# Mutational analysis of a minibinder against a DUF1232 domain-containing protein

The target is a DUF1232 domain-containing protein from Planctomycetota. The site considered here spans several helices and loops, and combines aliphatic and aromatic side chains with polar and charged groups.

Target sequence: MNIASFPKNFQNFDRSDADKVLANAAAIQRKASFGPLREFAAIIPNLISMISDYLSGRYSRVPWATIAMSSAALLYVLVPLDACPDVIPVAGLLDDAAVLSFVWAAVKSDVETYLRWKAETAKSERN

The starting design is a four-helix minibinder of 83 residues: DSEFEEFLSGFSEESLREIEKVAEELVKTFSEEELEKLLETAEERLEELKKSGDYDDATRRFAELFIFFLAFIIEKMKELKSQ

Here is the predicted structure of the unmutated complex.
Amino acid sequence: MNIASFPKNFQNFDRSDADKVLANAAAIQRKASFGPLREFAAIIPNLISMISDYLSGRYSRVPWATIAMSSAALLYVLVPLDACPDVIPVAGLLDDAAVLSFVWAAVKSDVETYLRWKAETAKSERN
Amino acid sequence: DSEFEEFLSGFSEESLREIEKVAEELVKTFSEEELEKLLETAEERLEELKKSGDYDDATRRFAELFIFFLAFIIEKMKELKSQ
């Protein structure tokens, strides 16, 4: 296993990648609603909202690893499944749902904390 | 590898427990040899794409996510076998 190449790209994840998620939010939502990733579609608005509040500085109580994983997963939704046939020639053993379930497991706790914060903030702003 | 450990340290203990649960289910489905072959293939293809420059950022990020996923599952599988 080559671990040396493994984490570098996520540690070099930058704001421009997250900005691409926001610029493509409607397309990401649409593509997830029709495809094999439909079960993932329900959490996409929450991920986009969290990333947006992070980039604007409204919410910073989330690890950068969570922002990077969430952004990578959302950009993954935009990739046609056949665009990387050579990367996944034996991917009949794995499917997109398994990869996204892994990402969700990694970010779920932080997203739930964010949603709690968002709900408290919305209540406060109404008063 | 300190970069891998540093990235993982960015997750909460609760998040790490959840991804371990997913990994434990997936190791029941796939052999280590199958996953290592996939990882090797994915790494080779990513290097080819970097050299050609003929890919978009979304394709590159997908390949990187896929490689991250495979490497983590393989490492977890090795941990479980050593127990």

All structures and binding outcomes described here are computational predictions, not measurements. Each candidate is compared with the parent sequence, meaning the best design at that point.

## 1. Candidate F69Y

F69Y is predicted to impair binding. The mutation adds a hydroxyl to an aromatic ring in binder helix 4. Burying that group could be costly, but neither design is placed reliably on the target, so no contact supports this explanation.

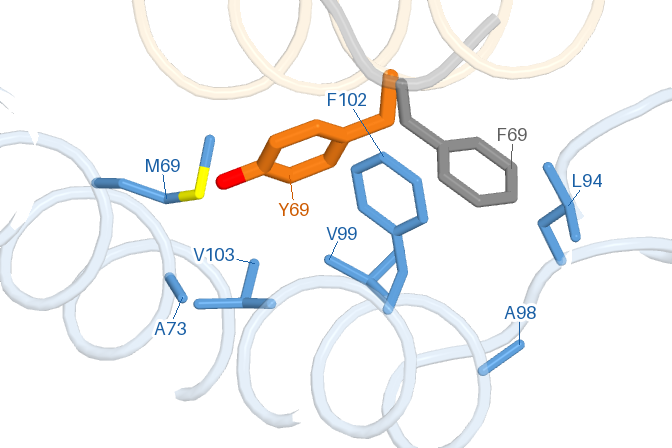
F69Y is shown with the old side chain in gray, the new one in orange, and target residues including Leu94, Val99 and Phe102 in blue. These views use one predicted model apiece and draw its polar contacts as dashes; the text follows the consensus of the predictions, so the two can differ.

## 2. Candidate E6G/E18K/E34P

E6G/E18K/E34P scores below the parent sequence. Binder helices 1, 2 and 3 each lose a glutamate, and the binding mode remains uncertain. Glycine and proline often destabilize helices, although their effects cannot be separated from the charge reversal.

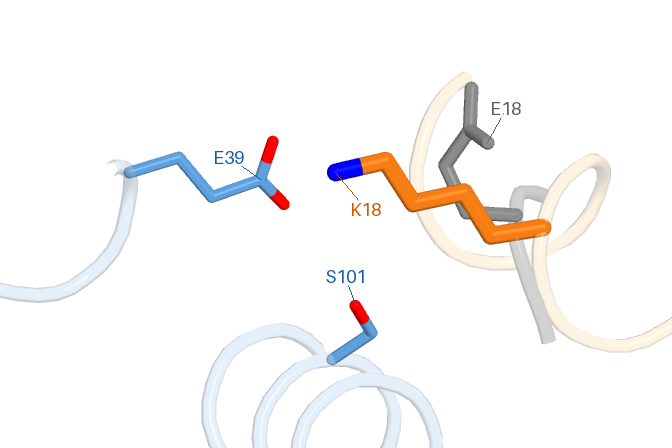
E18K is shown with target Glu39 and Ser101, with the old binder superimposed on the new pose.

## 3. Candidate I19Y/F66V/E75F

The I19Y/F66V/E75F candidate ranks worse. Binder helix 2 gains an aromatic ring, while helix 4 loses one and gains another in place of a charge. Without a dependable model of the complex, the cause is unresolved.

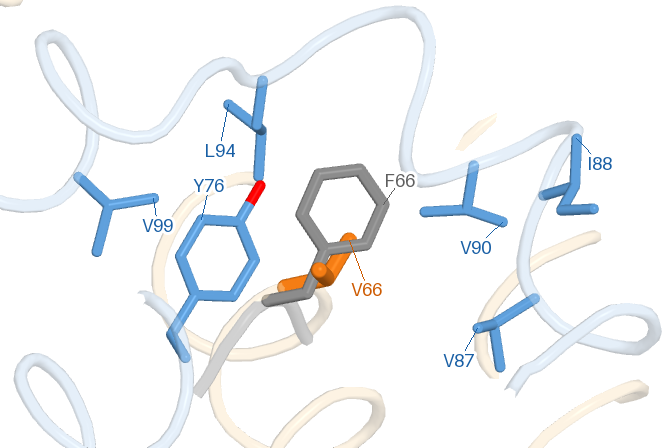
F66V is shown with target residues including Tyr76, Ile88, Leu94 and Val99.

## 4. Candidate V22E/R61A

V22E/R61A leaves predicted binding about the same. Contacts can be assigned in this candidate: Glu22 in binder helix 2 rests against target Ser101, and Ala61 in helix 4 meets target Leu75. They bring no net advantage, and the mutations are not kept.

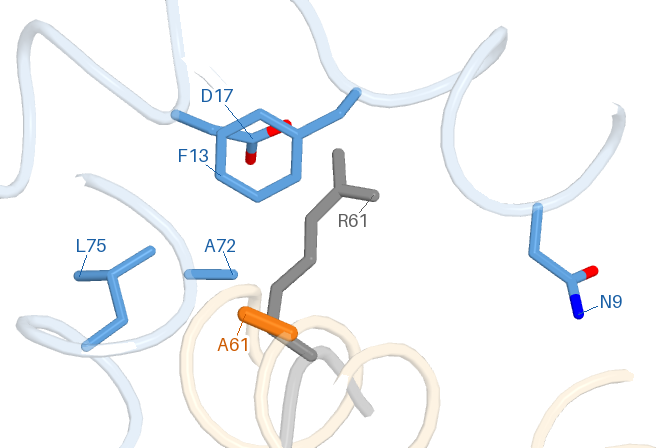
R61A is shown with target residues including Phe13, Asp17 and Leu75.

## 5. Candidate E34M

E34M gives a poorer predicted binder. A hydrophobic side chain replaces an acidic one in binder helix 3. The binder's position on the target is uncertain before and after, so contacts offer no explanation.

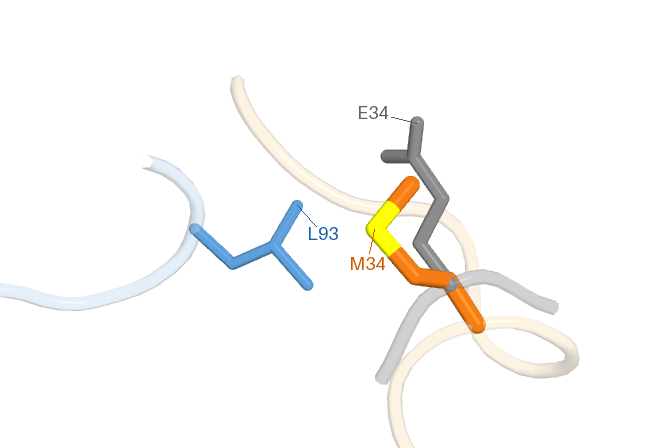
E34M is shown with target Leu93.

## 6. Candidate S15K/I19F/A42L

The predicted effect of S15K/I19F/A42L is negative. All three mutations enlarge binder side chains, two in helix 2 and one in helix 3. Crowding is conceivable, but no reliable interface emerges in which to check it.

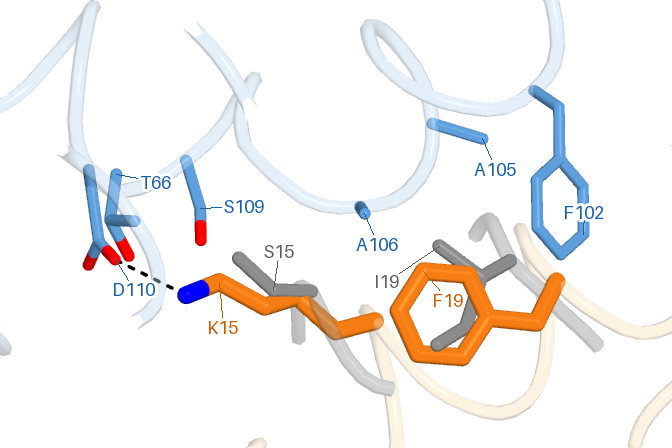
S15K and I19F are shown with target residues including Phe102, Ala106 and Asp110.

## 7. Candidate G10M/F11Y

G10M/F11Y ranks worse than the parent sequence. Methionine replaces a flexible glycine in binder helix 1, and the adjacent loop residue gains a hydroxyl. The complex remains poorly defined, and neither mutation can be singled out.

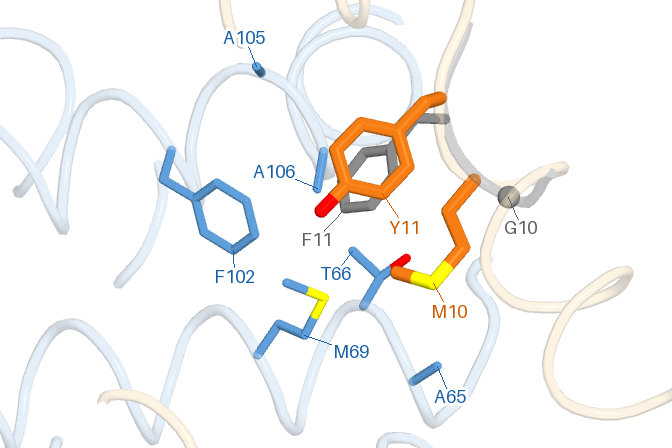
G10M and F11Y are shown with target residues including Ala65, Met69 and Ala106, with the old binder overlaid on the new pose.

## 8. Candidate E43P/L65K/I73V

Together, E43P/L65K/I73V are predicted to impair binding. Proline may disrupt binder helix 3, while helix 4 loses hydrophobic surface and gains a charge. These are inferences from chemistry alone, as the binding mode is still unsettled. The starting design remains the parent sequence.

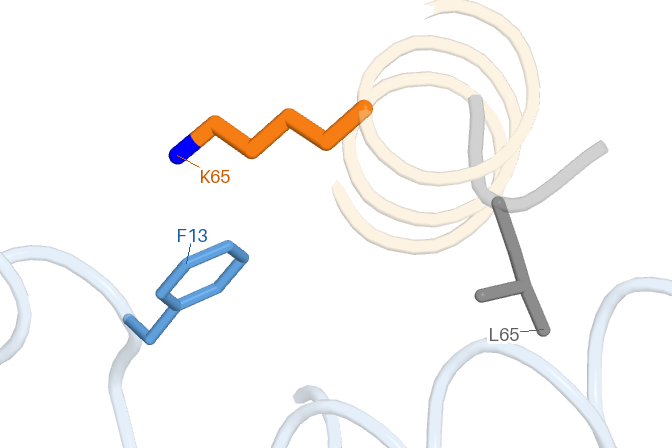
L65K is shown with target Phe13, with the old binder superimposed on the new pose.

## 9. Candidate D57S/A63L

D57S/A63L is predicted to improve binding. The binder now takes a defined position, with helix 4 presenting Ser57 for a hydrogen bond to target Lys20 and Leu63 for packing against target Cys84. Leucine plausibly reaches nonpolar loop surface that alanine cannot, although neither mutation is tested alone. Both are carried forward.

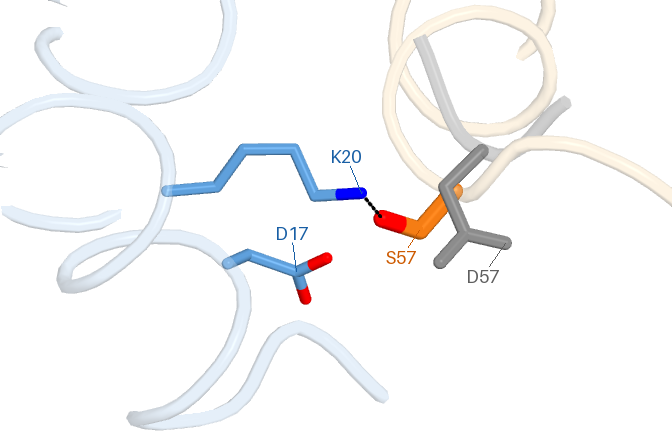
D57S is shown with target Asp17 and Lys20.

## 10. Candidate E18R

E18R scores below the new parent sequence. Glu18 in binder helix 2 lies against target Ala105, whereas the arginine variant can no longer be placed with confidence. The longer, oppositely charged side chain may fit poorly here, but the alanine contact alone does not explain the loss. The binder keeps Glu18.

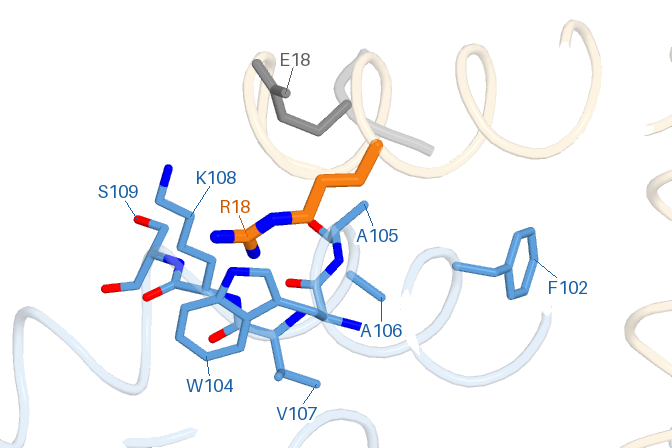
E18R is shown with target residues including Ala105, Lys108 and Ser109, with the variant overlaid on the earlier design's pose.

## 11. Candidate I19M

I19M yields a better predicted binder. In binder helix 2, methionine touches the same target residues as isoleucine: Phe102, Ala105 and Ala106. Elsewhere, binder Leu65 exchanges a contact with target Tyr76 for one with target Met69. The flexible, unbranched side chain may let the helices settle more comfortably on this hydrophobic surface. I19M joins the parent sequence.

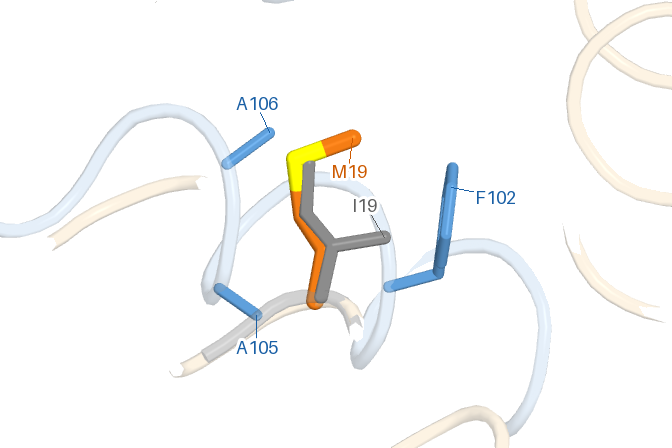
I19M is shown with target Phe102, Ala105 and Ala106.

## 12. Candidate A58E

The predicted effect of A58E is neutral. Ala58 in binder helix 4 contacts target Leu75, and glutamate preserves that contact while adding packing and a salt bridge with target Lys20. The cost of desolvating the charges may offset their attraction. The parent sequence is unchanged.

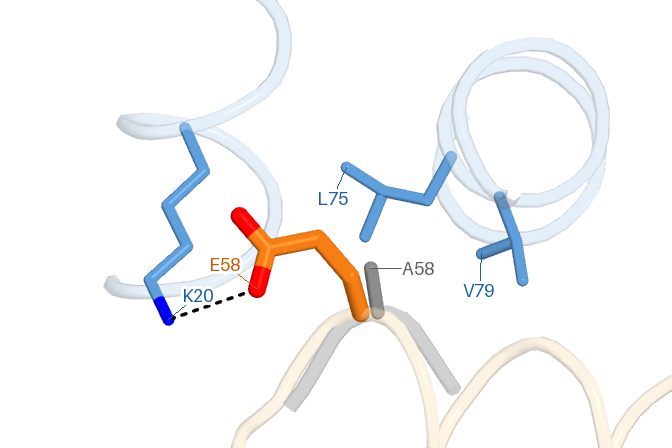
A58E is shown with target Lys20, Leu75 and Val79.

## 13. Candidate L38A/R60F

L38A/R60F ranks about level with the parent sequence. In binder helix 3, Leu38 contacts target Val90 and Leu94, whereas alanine has no consistent partner. In helix 4, Arg60 only grazes target Asn9, and phenylalanine packs against it. Binder Glu64 also gains a hydrogen bond to the backbone of target Phe10. Gains and losses may cancel, and neither mutation is retained.

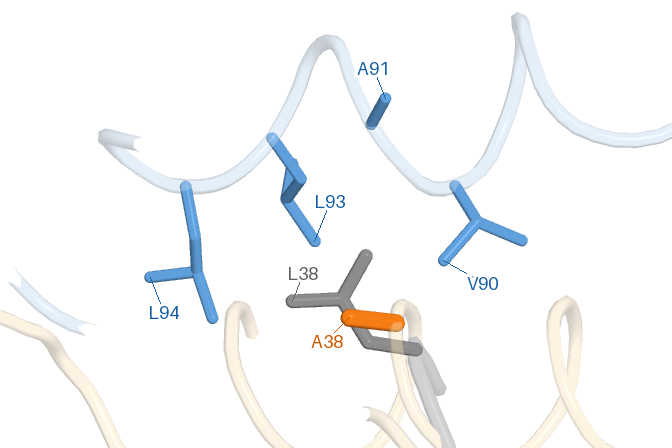
L38A is shown with target Val90, Ala91, Leu93 and Leu94.

## 14. Candidate F62S

F62S scores above the parent sequence. In binder helix 4, serine maintains the contact that phenylalanine makes with target Tyr76 and adds a hydrogen bond to the backbone of target Val79.

The surrounding interface also shifts. Binder Thr41 and Thr59 now touch target Ile88 and Val87, respectively, and binder Arg45 hydrogen bonds to the backbone of that valine. Binder Glu48 no longer sits near the like charge of target Asp86, while binder Met19 and Leu38 lose their respective contacts with target Ala105 and Leu94. Removing the bulky ring plausibly allows a better fit against the target loop. F62S is carried forward.

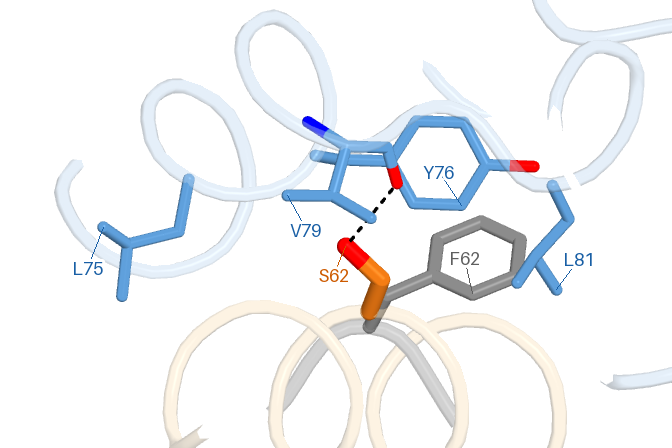
F62S is shown with target Leu75, Tyr76, Val79 and Leu81.

## 15. Candidate D1S/E3L/V22E

D1S/E3L/V22E makes no appreciable difference to predicted binding. At the binder's N terminus, serine loses the contact of Asp1 with target Ala4. In helix 1, Glu3 has packing and a salt bridge with target Lys8 and a backbone hydrogen bond to target Gln11, which leucine trades for packing against target Ile3. Binder Glu22 retains valine's contact with target Phe102 and adds Ser101.

Elsewhere, binder Phe4 reaches target Met1, and binder Leu63 reaches target Val87 and Ile88. Binder Thr59 and Leu65 separate from target Val87 and Met69, respectively. These exchanges appear to balance, and the parent sequence stands.

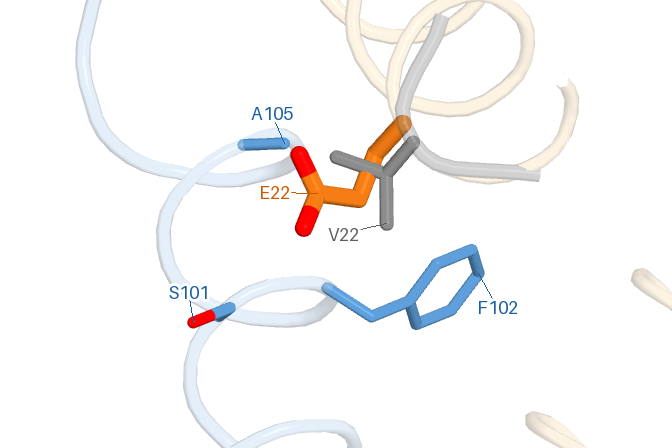
V22E is shown with target Ser101, Phe102 and Ala105.

## 16. Candidate A58E/T59I/E64Q

A58E/T59I/E64Q ranks better than the parent sequence. All three mutations lie in binder helix 4. Position 58 keeps its contact with target Val79 and moves from target Leu75 to Leu78. Position 59 switches from target Val87 to Val79, a nonpolar partner suited to isoleucine. Binder Glu64 lies against target Asn9 and Phe10, whereas glutamine, whose amide can donate hydrogen bonds, engages the backbone of target Gln11 and packs against Phe13.

Binder Phe4 gains contact with target Phe10, and binder Phe7 with target Phe13 and Ala68. Binder Arg61 loses its hydrogen bond to the target Asn9 backbone, and binder Leu65 leaves target Phe10 and Met69. Since A58E alone is neutral in an earlier parent sequence, the gain may come from the other mutations or from the combination. All three are kept.

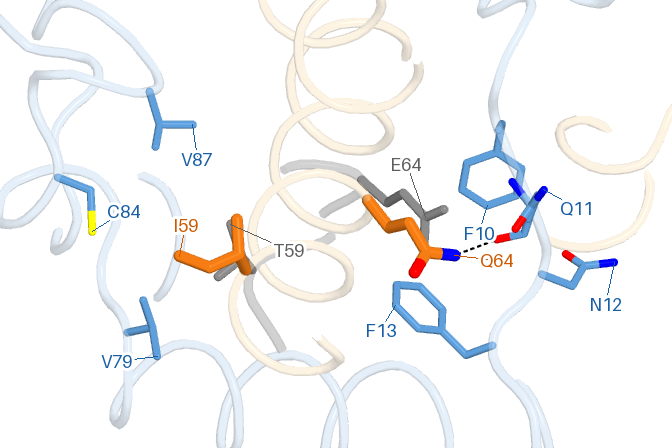
E64Q and T59I are shown with target residues including Gln11, Phe13, Val79 and Val87.

## Final design and target preferences

The best design carries I19M/D57S/A58E/T59I/F62S/A63L/E64Q. It ranks far better than the starting design, and its interface is predicted with confidence.

Final sequence: DSEFEEFLSGFSEESLREMEKVAEELVKTFSEEELEKLLETAEERLEELKKSGDYDSEIRRSLQLFIFFLAFIIEKMKELKSQ

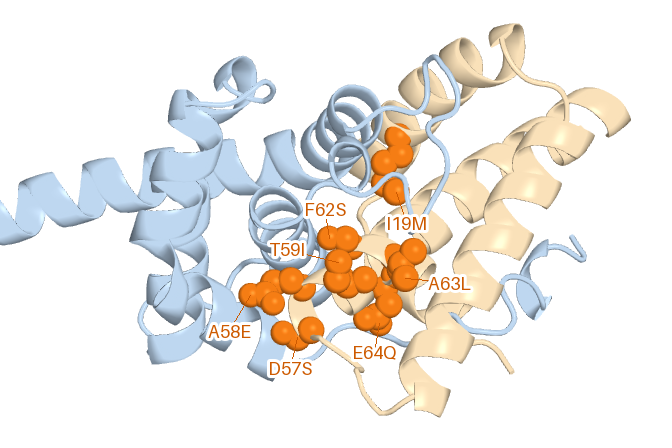
The final complex is shown with the target in pale blue, the binder in pale orange, and side chains that differ from the start as orange spheres.

The predictions favor a broad hydrophobic face centered on binder helix 4. Binder Leu63 and Phe66 cover target Leu81 and Ile88, while binder Leu65, Phe68, Phe69 and Phe72 together cover a surface that includes target Met69, Tyr76, Val99 and Phe102. Flexible, nonpolar Met19 adds packing from binder helix 2 against target Phe102 and Ala106. The binder's aromatic Phe4 and Phe7 meet target Phe10, and its aliphatic Ile59 meets target Val79.

Beside the target's loops, the predictions favor side chains that hydrogen bond to the backbone. A small serine is preferred to phenylalanine at binder position 62, and binder Gln64 and Glu43 engage the target's N-terminal loop. Binder Arg61 pairs with target Asp17, but adding a salt bridge to target Lys20 brings no predicted benefit by itself.

The predictions disfavor arginine at binder position 18 and, in the starting design, tyrosine at 69 and methionine at 34. Combinations that put proline in helix 3, an aromatic ring at 19, lysine at 65 or valine at 66 also rank worse, although the contribution of each mutation is unresolved.